# Swapping residues in a minibinder for a DUF4241 protein

The target is a DUF4241 domain-containing protein.

Target sequence: MTGESWVGWYRDRAGTEALTLSTDGRRLHVRIRGHELTGETFTGLFPDPEVPPDDGTFTLTPAGALCGCVLEWDIPMPVYDDGTVHRAALRCLLSLGRPAPGAPDGDPERLHLGLALHFDGALFTSGHAENDFAGALAEIQRQLPEGSYLKSCLSCAFSDYYPAGSGALFGGLACFRDAKDAYREAGDTDAVLAVWDRNSGSVQETHRCPDFERRPAEGPGTGHRGPFPPPRVELLPVQGDFKPPQASTA

Starting binder: MTYESIEKLLEKTIEYVKTKDEKVAEEIKDIIKENGMTARQIYKGFLKLERKYIGMIMKLYIQVYKIMR

This is the structural model for those sequences.
Amino acid sequence: MTGESWVGWYRDRAGTEALTLSTDGRRLHVRIRGHELTGETFTGLFPDPEVPPDDGTFTLTPAGALCGCVLEWDIPMPVYDDGTVHRAALRCLLSLGRPAPGAPDGDPERLHLGLALHFDGALFTSGHAENDFAGALAEIQRQLPEGSYLKSCLSCAFSDYYPAGSGALFGGLACFRDAKDAYREAGDTDAVLAVWDRNSGSVQETHRCPDFERRPAEGPGTGHRGPFPPPRVELLPVQGDFKPPQASTA
Amino acid sequence: MTYESIEKLLEKTIEYVKTKDEKVAEEIKDIIKENGMTARQIYKGFLKLERKYIGMIMKLYIQVYKIMR
């Protein structure tokens, strides 16, 4: 088993409790107040339907996902610096708000993520505007000394988000560790899609594996994307008749 | 967009994978166009159905994306 465990704190209107999370790099198992909640991302943590919590144990969305709470925990984060891999700690603070009446579950306006990396005696923090791990980690990455980088799947040359998939809070990277040459040689949307079925499964942004290779800052097929943020839907052109014009982002 | 439309799209995508029938691919395109769905909406909608379709939802999503490209 290639899992890891994270410890931290859970807080809601009823109080503060110990938080234990475990993961295999794709699925989350979260234990709070004697209940297990599972999912692939933090906005989709569902109690075990065979052991439903009493009303009032948790605040749940209409779909049954955990909300109305704050999660705080640490993730071990290897940082490459000048030939050495340092063990740093990534402090995660996630607020899961209640949906507004009538609003979609997991509405970004009610979700807040903050990350802080403790590395080499300094603290590197993300801004308050980030709603996903990719954006928050990219912000931290830009603050690191030149030549240093976060050594996790988000910065790996063989990870990529599913098309339009960068909006997931956590997880959803496709890993191409078993098809490295084919993935590396794919230089446009059609080429990437032609090899997509050869991915080895989804992984979390913070996952580490022995097959890691740093995404090059420049080069064919990577452009000037650098190691952060990874190429996502912007690498794959949004099809005109597939994506309606977006008027709300002006 | 409705969850009914997303579930209908998912069911047609399963049918397409099983049959490889281009008529089913055209039905998928029609559902997306008639409902004004974006790739983002489909991605998020399929994720909400993950518990029903454990282990297959993202493989189905990429099929829809390939059909629509």

All structures and binding effects described here are predicted by computer, not measured in a lab.

## 1. R40H, Y43W, Y65W

In binder helix 3, Arg40 hydrogen-bonds to the backbone of target Ala164 and Gly167, while Tyr43 rests against target Tyr162, Gly165 and Ala168. Tyr65, in helix 4, contacts target Pro163, Leu193 and Phe242.

The predicted effect is strongly negative, and no reliable binding pose emerges. Histidine may be too short or the tryptophans too bulky, but their effects can't be separated.

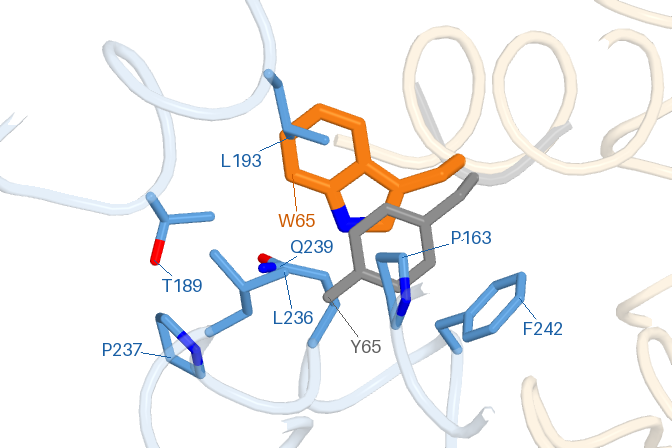
Y65W overlaid on the starting pose, with the old side chain gray, the new one orange, and target residues including Pro163, Leu193 and Phe242 blue. The close-ups each come from a single predicted structure, whose polar contacts are dashed; the text goes by what most predictions agree on, which may be fewer bonds.

## 2. I32V, R51H

Binder Ile32, in helix 2, touches target Phe242, and Arg51, in helix 3, lies against target Phe46.

This is a predicted gain, so the mutant becomes the incumbent, the design that receives further swaps. Both smaller residues keep their partners, and binder Tyr3 picks up target Asp105. Histidine's ring may suit Phe46, though either swap could be responsible.

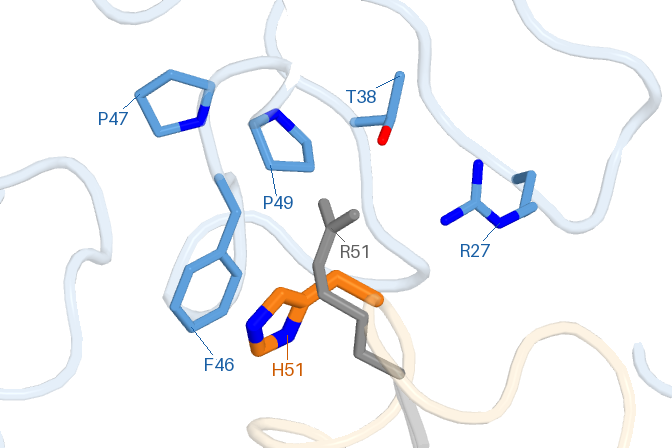
R51H with target Phe46, Pro47 and Pro49.

## 3. G55D

Gly55, in the loop between binder helices 3 and 4, just grazes target Arg26.

A large predicted loss follows, with the binder's placement uncertain. Aspartate might pair with arginine in principle, but this turn may need glycine's flexibility, or nearby target Glu40 may repel the charge.

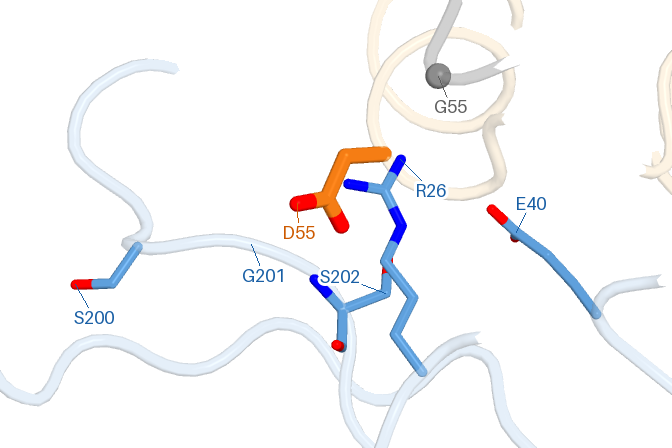
G55D overlaid on the incumbent's pose, near target Arg26 and Glu40.

## 4. K44A, K48A

Both lysines sit in binder helix 3. Lys44 has no stable target contact, whereas Lys48 forms a salt bridge with target Asp107.

The predicted effect is sharply negative, leaving no trustworthy pose. Losing the bridge is a plausible cause, although Lys44 could also contribute longer-range attraction.

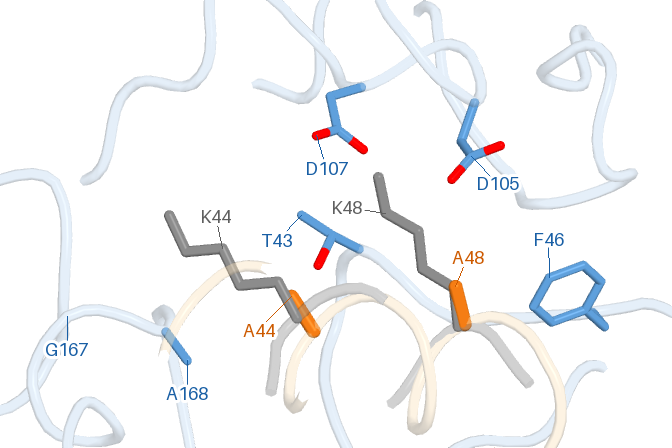
K44A and K48A overlaid on the incumbent's pose, near target Asp105 and Asp107.

## 5. T38H

Binder Thr38, in the loop before helix 3, brushes target Gln239, Gly240 and Phe242.

The mutant takes a heavy predicted loss and can't be placed reliably. Such faint contacts don't explain it. Perhaps threonine caps the start of the helix better than histidine does.

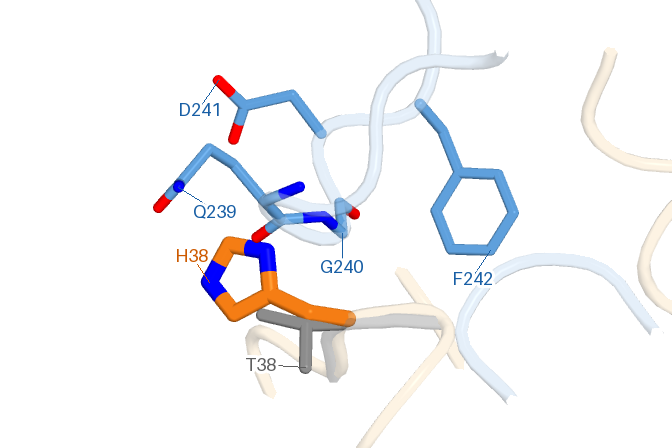
T38H overlaid on the incumbent's pose, beside target Gln239 through Phe242.

## 6. E4L, K44R, L47V

Neither Glu4, in binder helix 1, nor Lys44 holds a steady target contact. Leu47, in helix 3, lightly touches target Glu40, Thr41 and Ala168.

Together the swaps bring a large predicted loss and an unresolved pose. Valine's branching might weaken the helix, but no swap can be singled out.

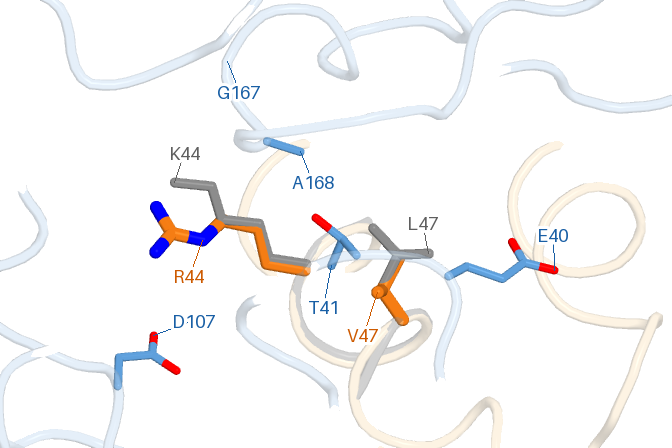
K44R and L47V overlaid on the incumbent's pose, near target Thr41, Asp107 and Ala168.

## 7. A39Y

Ala39, early in binder helix 3, sits against target Phe242.

The predicted effect is very negative, with no dependable complex to inspect. A tyrosine ring probably can't fit where a methyl group does.

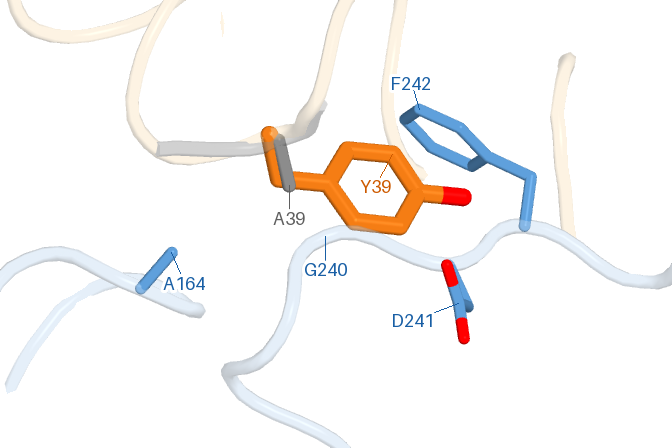
A39Y overlaid on the incumbent's pose, near target Ala164 and Phe242.

## 8. T38N, I62F, R69A

Binder Thr38 makes only its glancing contacts. Ile62, in helix 4, nestles against target Tyr162, Pro163 and Trp196. The binder's terminal Arg69 bridges to target Asp190 and touches Leu193.

The predicted loss is large and the pose uncertain. Crowding by phenylalanine, the missing salt bridge and the altered loop are all candidates.

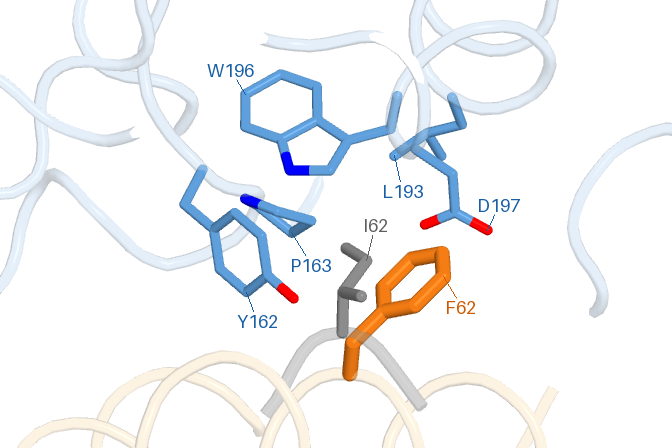
I62F with target Tyr162, Pro163 and Trp196.

## 9. E4H, R40M

Binder Glu4 has no lasting target partner, and in the incumbent Arg40 only skims target Ala164 and Val238.

This pair has a strongly negative predicted effect and yields no credible pose. The contacts offer little explanation.

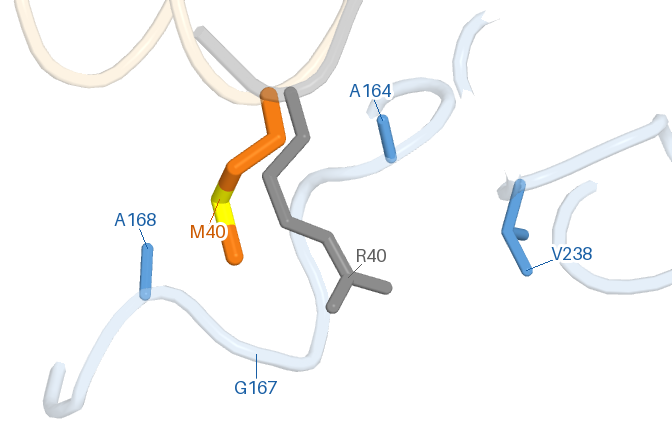
R40M overlaid on the incumbent's pose, near target Ala164 and Val238.

## 10. I6H, K48N, M68V

Ile6, in binder helix 1, has no steady contact with the target. Binder Lys48 pairs with target Asp107, and Met68, in helix 4, leans on target Phe242.

The result is a large predicted loss, without a settled pose. Asparagine can't supply the salt bridge, valine has less reach, and histidine could disturb the binder's own packing.

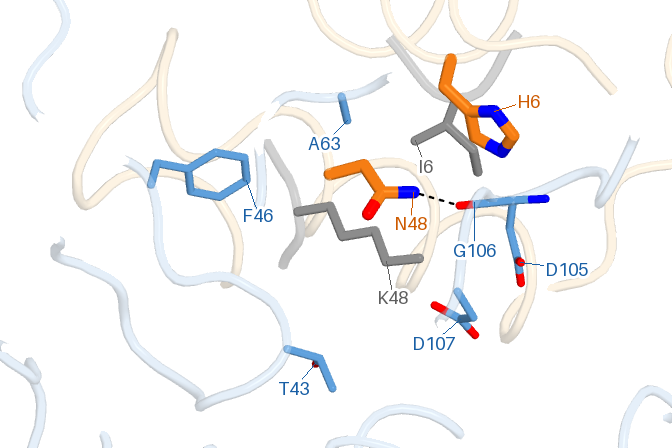
K48N and I6H with target Ala63, Asp105 and Asp107.

## 11. M68V

Here only binder Met68, a partner of target Phe242, changes.

Even alone, the swap gives a large predicted loss and no reliable placement. Short, branched valine likely can't reach the ring as flexible methionine does. That could account for mutant 10, without clearing its other swaps.

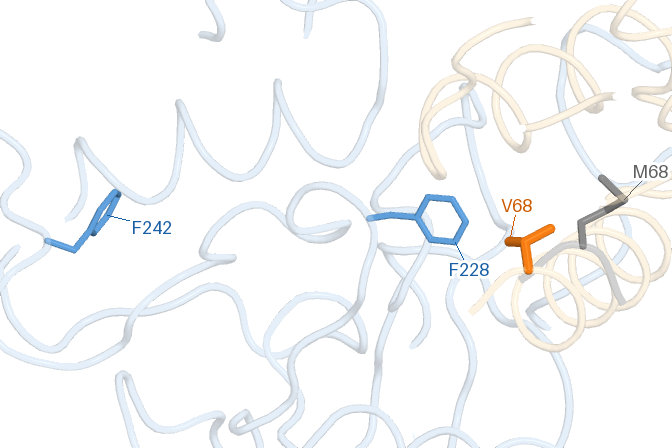
M68V with target Phe228 and Phe242.

## 12. E50D

Glu50, in binder helix 3, forms a salt bridge with target Arg27 while pressing against like-charged target Glu40.

Although the charge is kept, the predicted effect is strongly negative and the pose doubtful. The shorter aspartate may miss Arg27 yet still feel repulsion from Glu40.

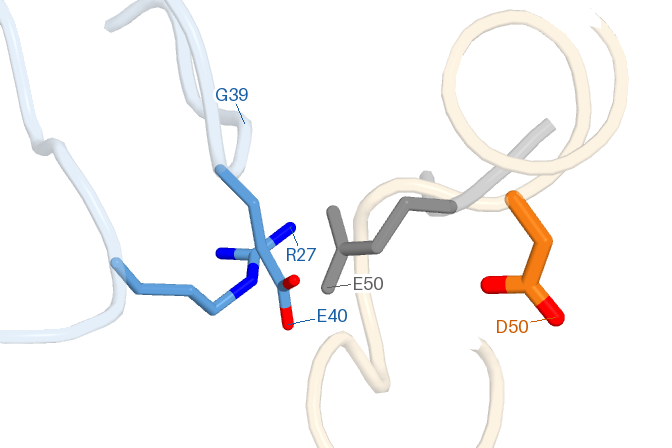
E50D overlaid on the incumbent's pose, near target Arg27 and Glu40.

## 13. Y3F, K33Y, E50A

Tyr3, in binder helix 1, contacts target Ala63 and Asp105. Lys33, in helix 2, has no stable target partner, and binder Glu50 bridges to target Arg27.

A large predicted loss results, and the binder shifts. Its Tyr33 meets target residues Phe242 through Pro245, while its Leu47, His51 and Lys52 gain target Ala168, Asp105 and Phe46, respectively. However, binder Phe3 merely grazes target Pro104, and Ala50 loses contact. The new packing apparently can't offset what is lost, possibly the Arg27 bridge, which would fit E50D too.

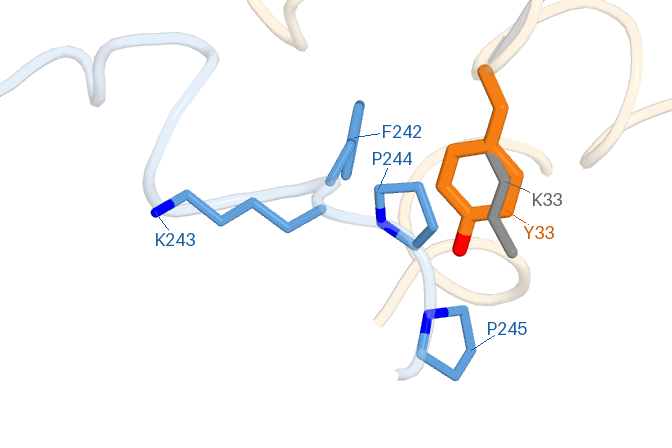
K33Y with the old binder overlaid on the new pose, beside target Phe242 through Pro245.

## 14. M58K

Met58, in binder helix 4, lies against target Tyr162.

The predicted effect is positive, making this the incumbent. Lys58 keeps that contact, forms a salt bridge with target Glu40, and hydrogen-bonds to target Ser202 and the Gly171 backbone. Lysine seems to preserve methionine's greasy stem while adding a tip suited to polar neighbours. Hydrogen bonds also appear from binder Lys44 to target Gly167's backbone, and from binder Gly55's backbone to target Arg26.

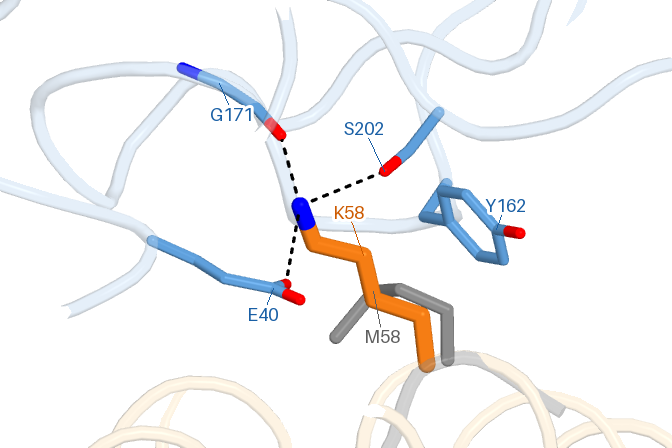
M58K with target Glu40, Tyr162, Gly171 and Ser202.

## 15. Y3L, K44R, K59D

Binder Tyr3 touches target Ala63 and Asp105. Binder Lys44 now bonds to target Gly167 and contacts Ala168, while Lys59, in binder helix 4, has no steady target partner.

With a predicted gain, this mutant takes over. Binder Leu3 keeps target Ala63 and hydrogen-bonds through its backbone to Asp105. Arg44 retains the Gly167 bond and adds a salt bridge to target Asp107. Binder Asp59 brushes target Tyr162, and binder Leu47 settles against target Thr41.

Arginine's broad tip may help by serving both partners. Still, K44R also appears in losing mutant 6, and it is never tested alone.

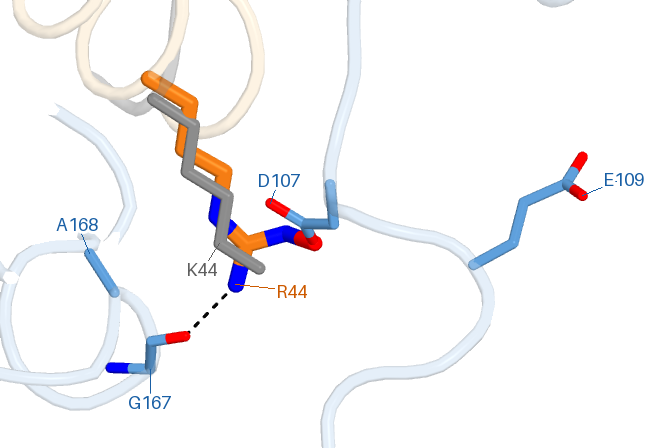
K44R with target Asp107, Glu109, Gly167 and Ala168.

## What the target wants

Mutant 15 is the best design, a large predicted gain over the start. It carries Y3L, I32V, K44R, R51H, M58K and K59D.

Final binder: MTLESIEKLLEKTIEYVKTKDEKVAEEIKDIVKENGMTARQIYRGFLKLEHKYIGMIKDLYIQVYKIMR

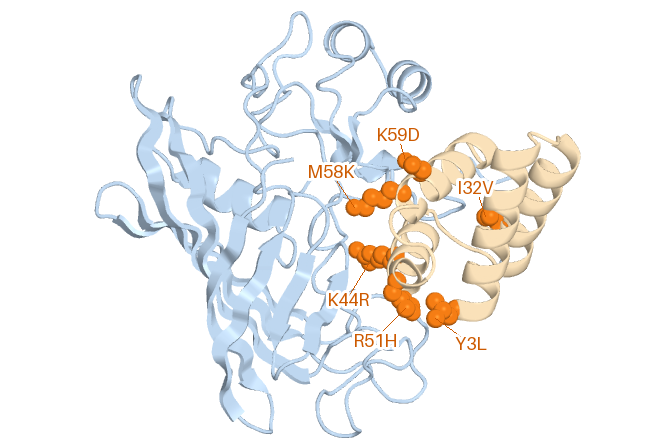
The final complex, with the target pale blue, the binder pale orange and the changed side chains as orange spheres.

The predictions favor snug hydrophobic packing. Binder Tyr43, Tyr61, Ile62 and Tyr65 cover the target's Tyr162 and Pro163 patch, while binder Val32, Ala39, Ile42, Tyr65 and Met68 surround target Phe242. Position 39 does better small, and position 68 long and flexible.

Around that core, they favor long, complementary charged side chains: binder Arg44, Glu50, Lys58, Lys66 and Arg69 pair with target Asp107, Arg27, Glu40, Asp197 and Asp190, respectively. Lys58 is the only gain traced to a single swap.

They disfavor tyrosine's bulk at binder position 39, shortening Glu50 or Met68, and the loop swaps T38H and G55D, even though those loop residues have little direct contact with the target.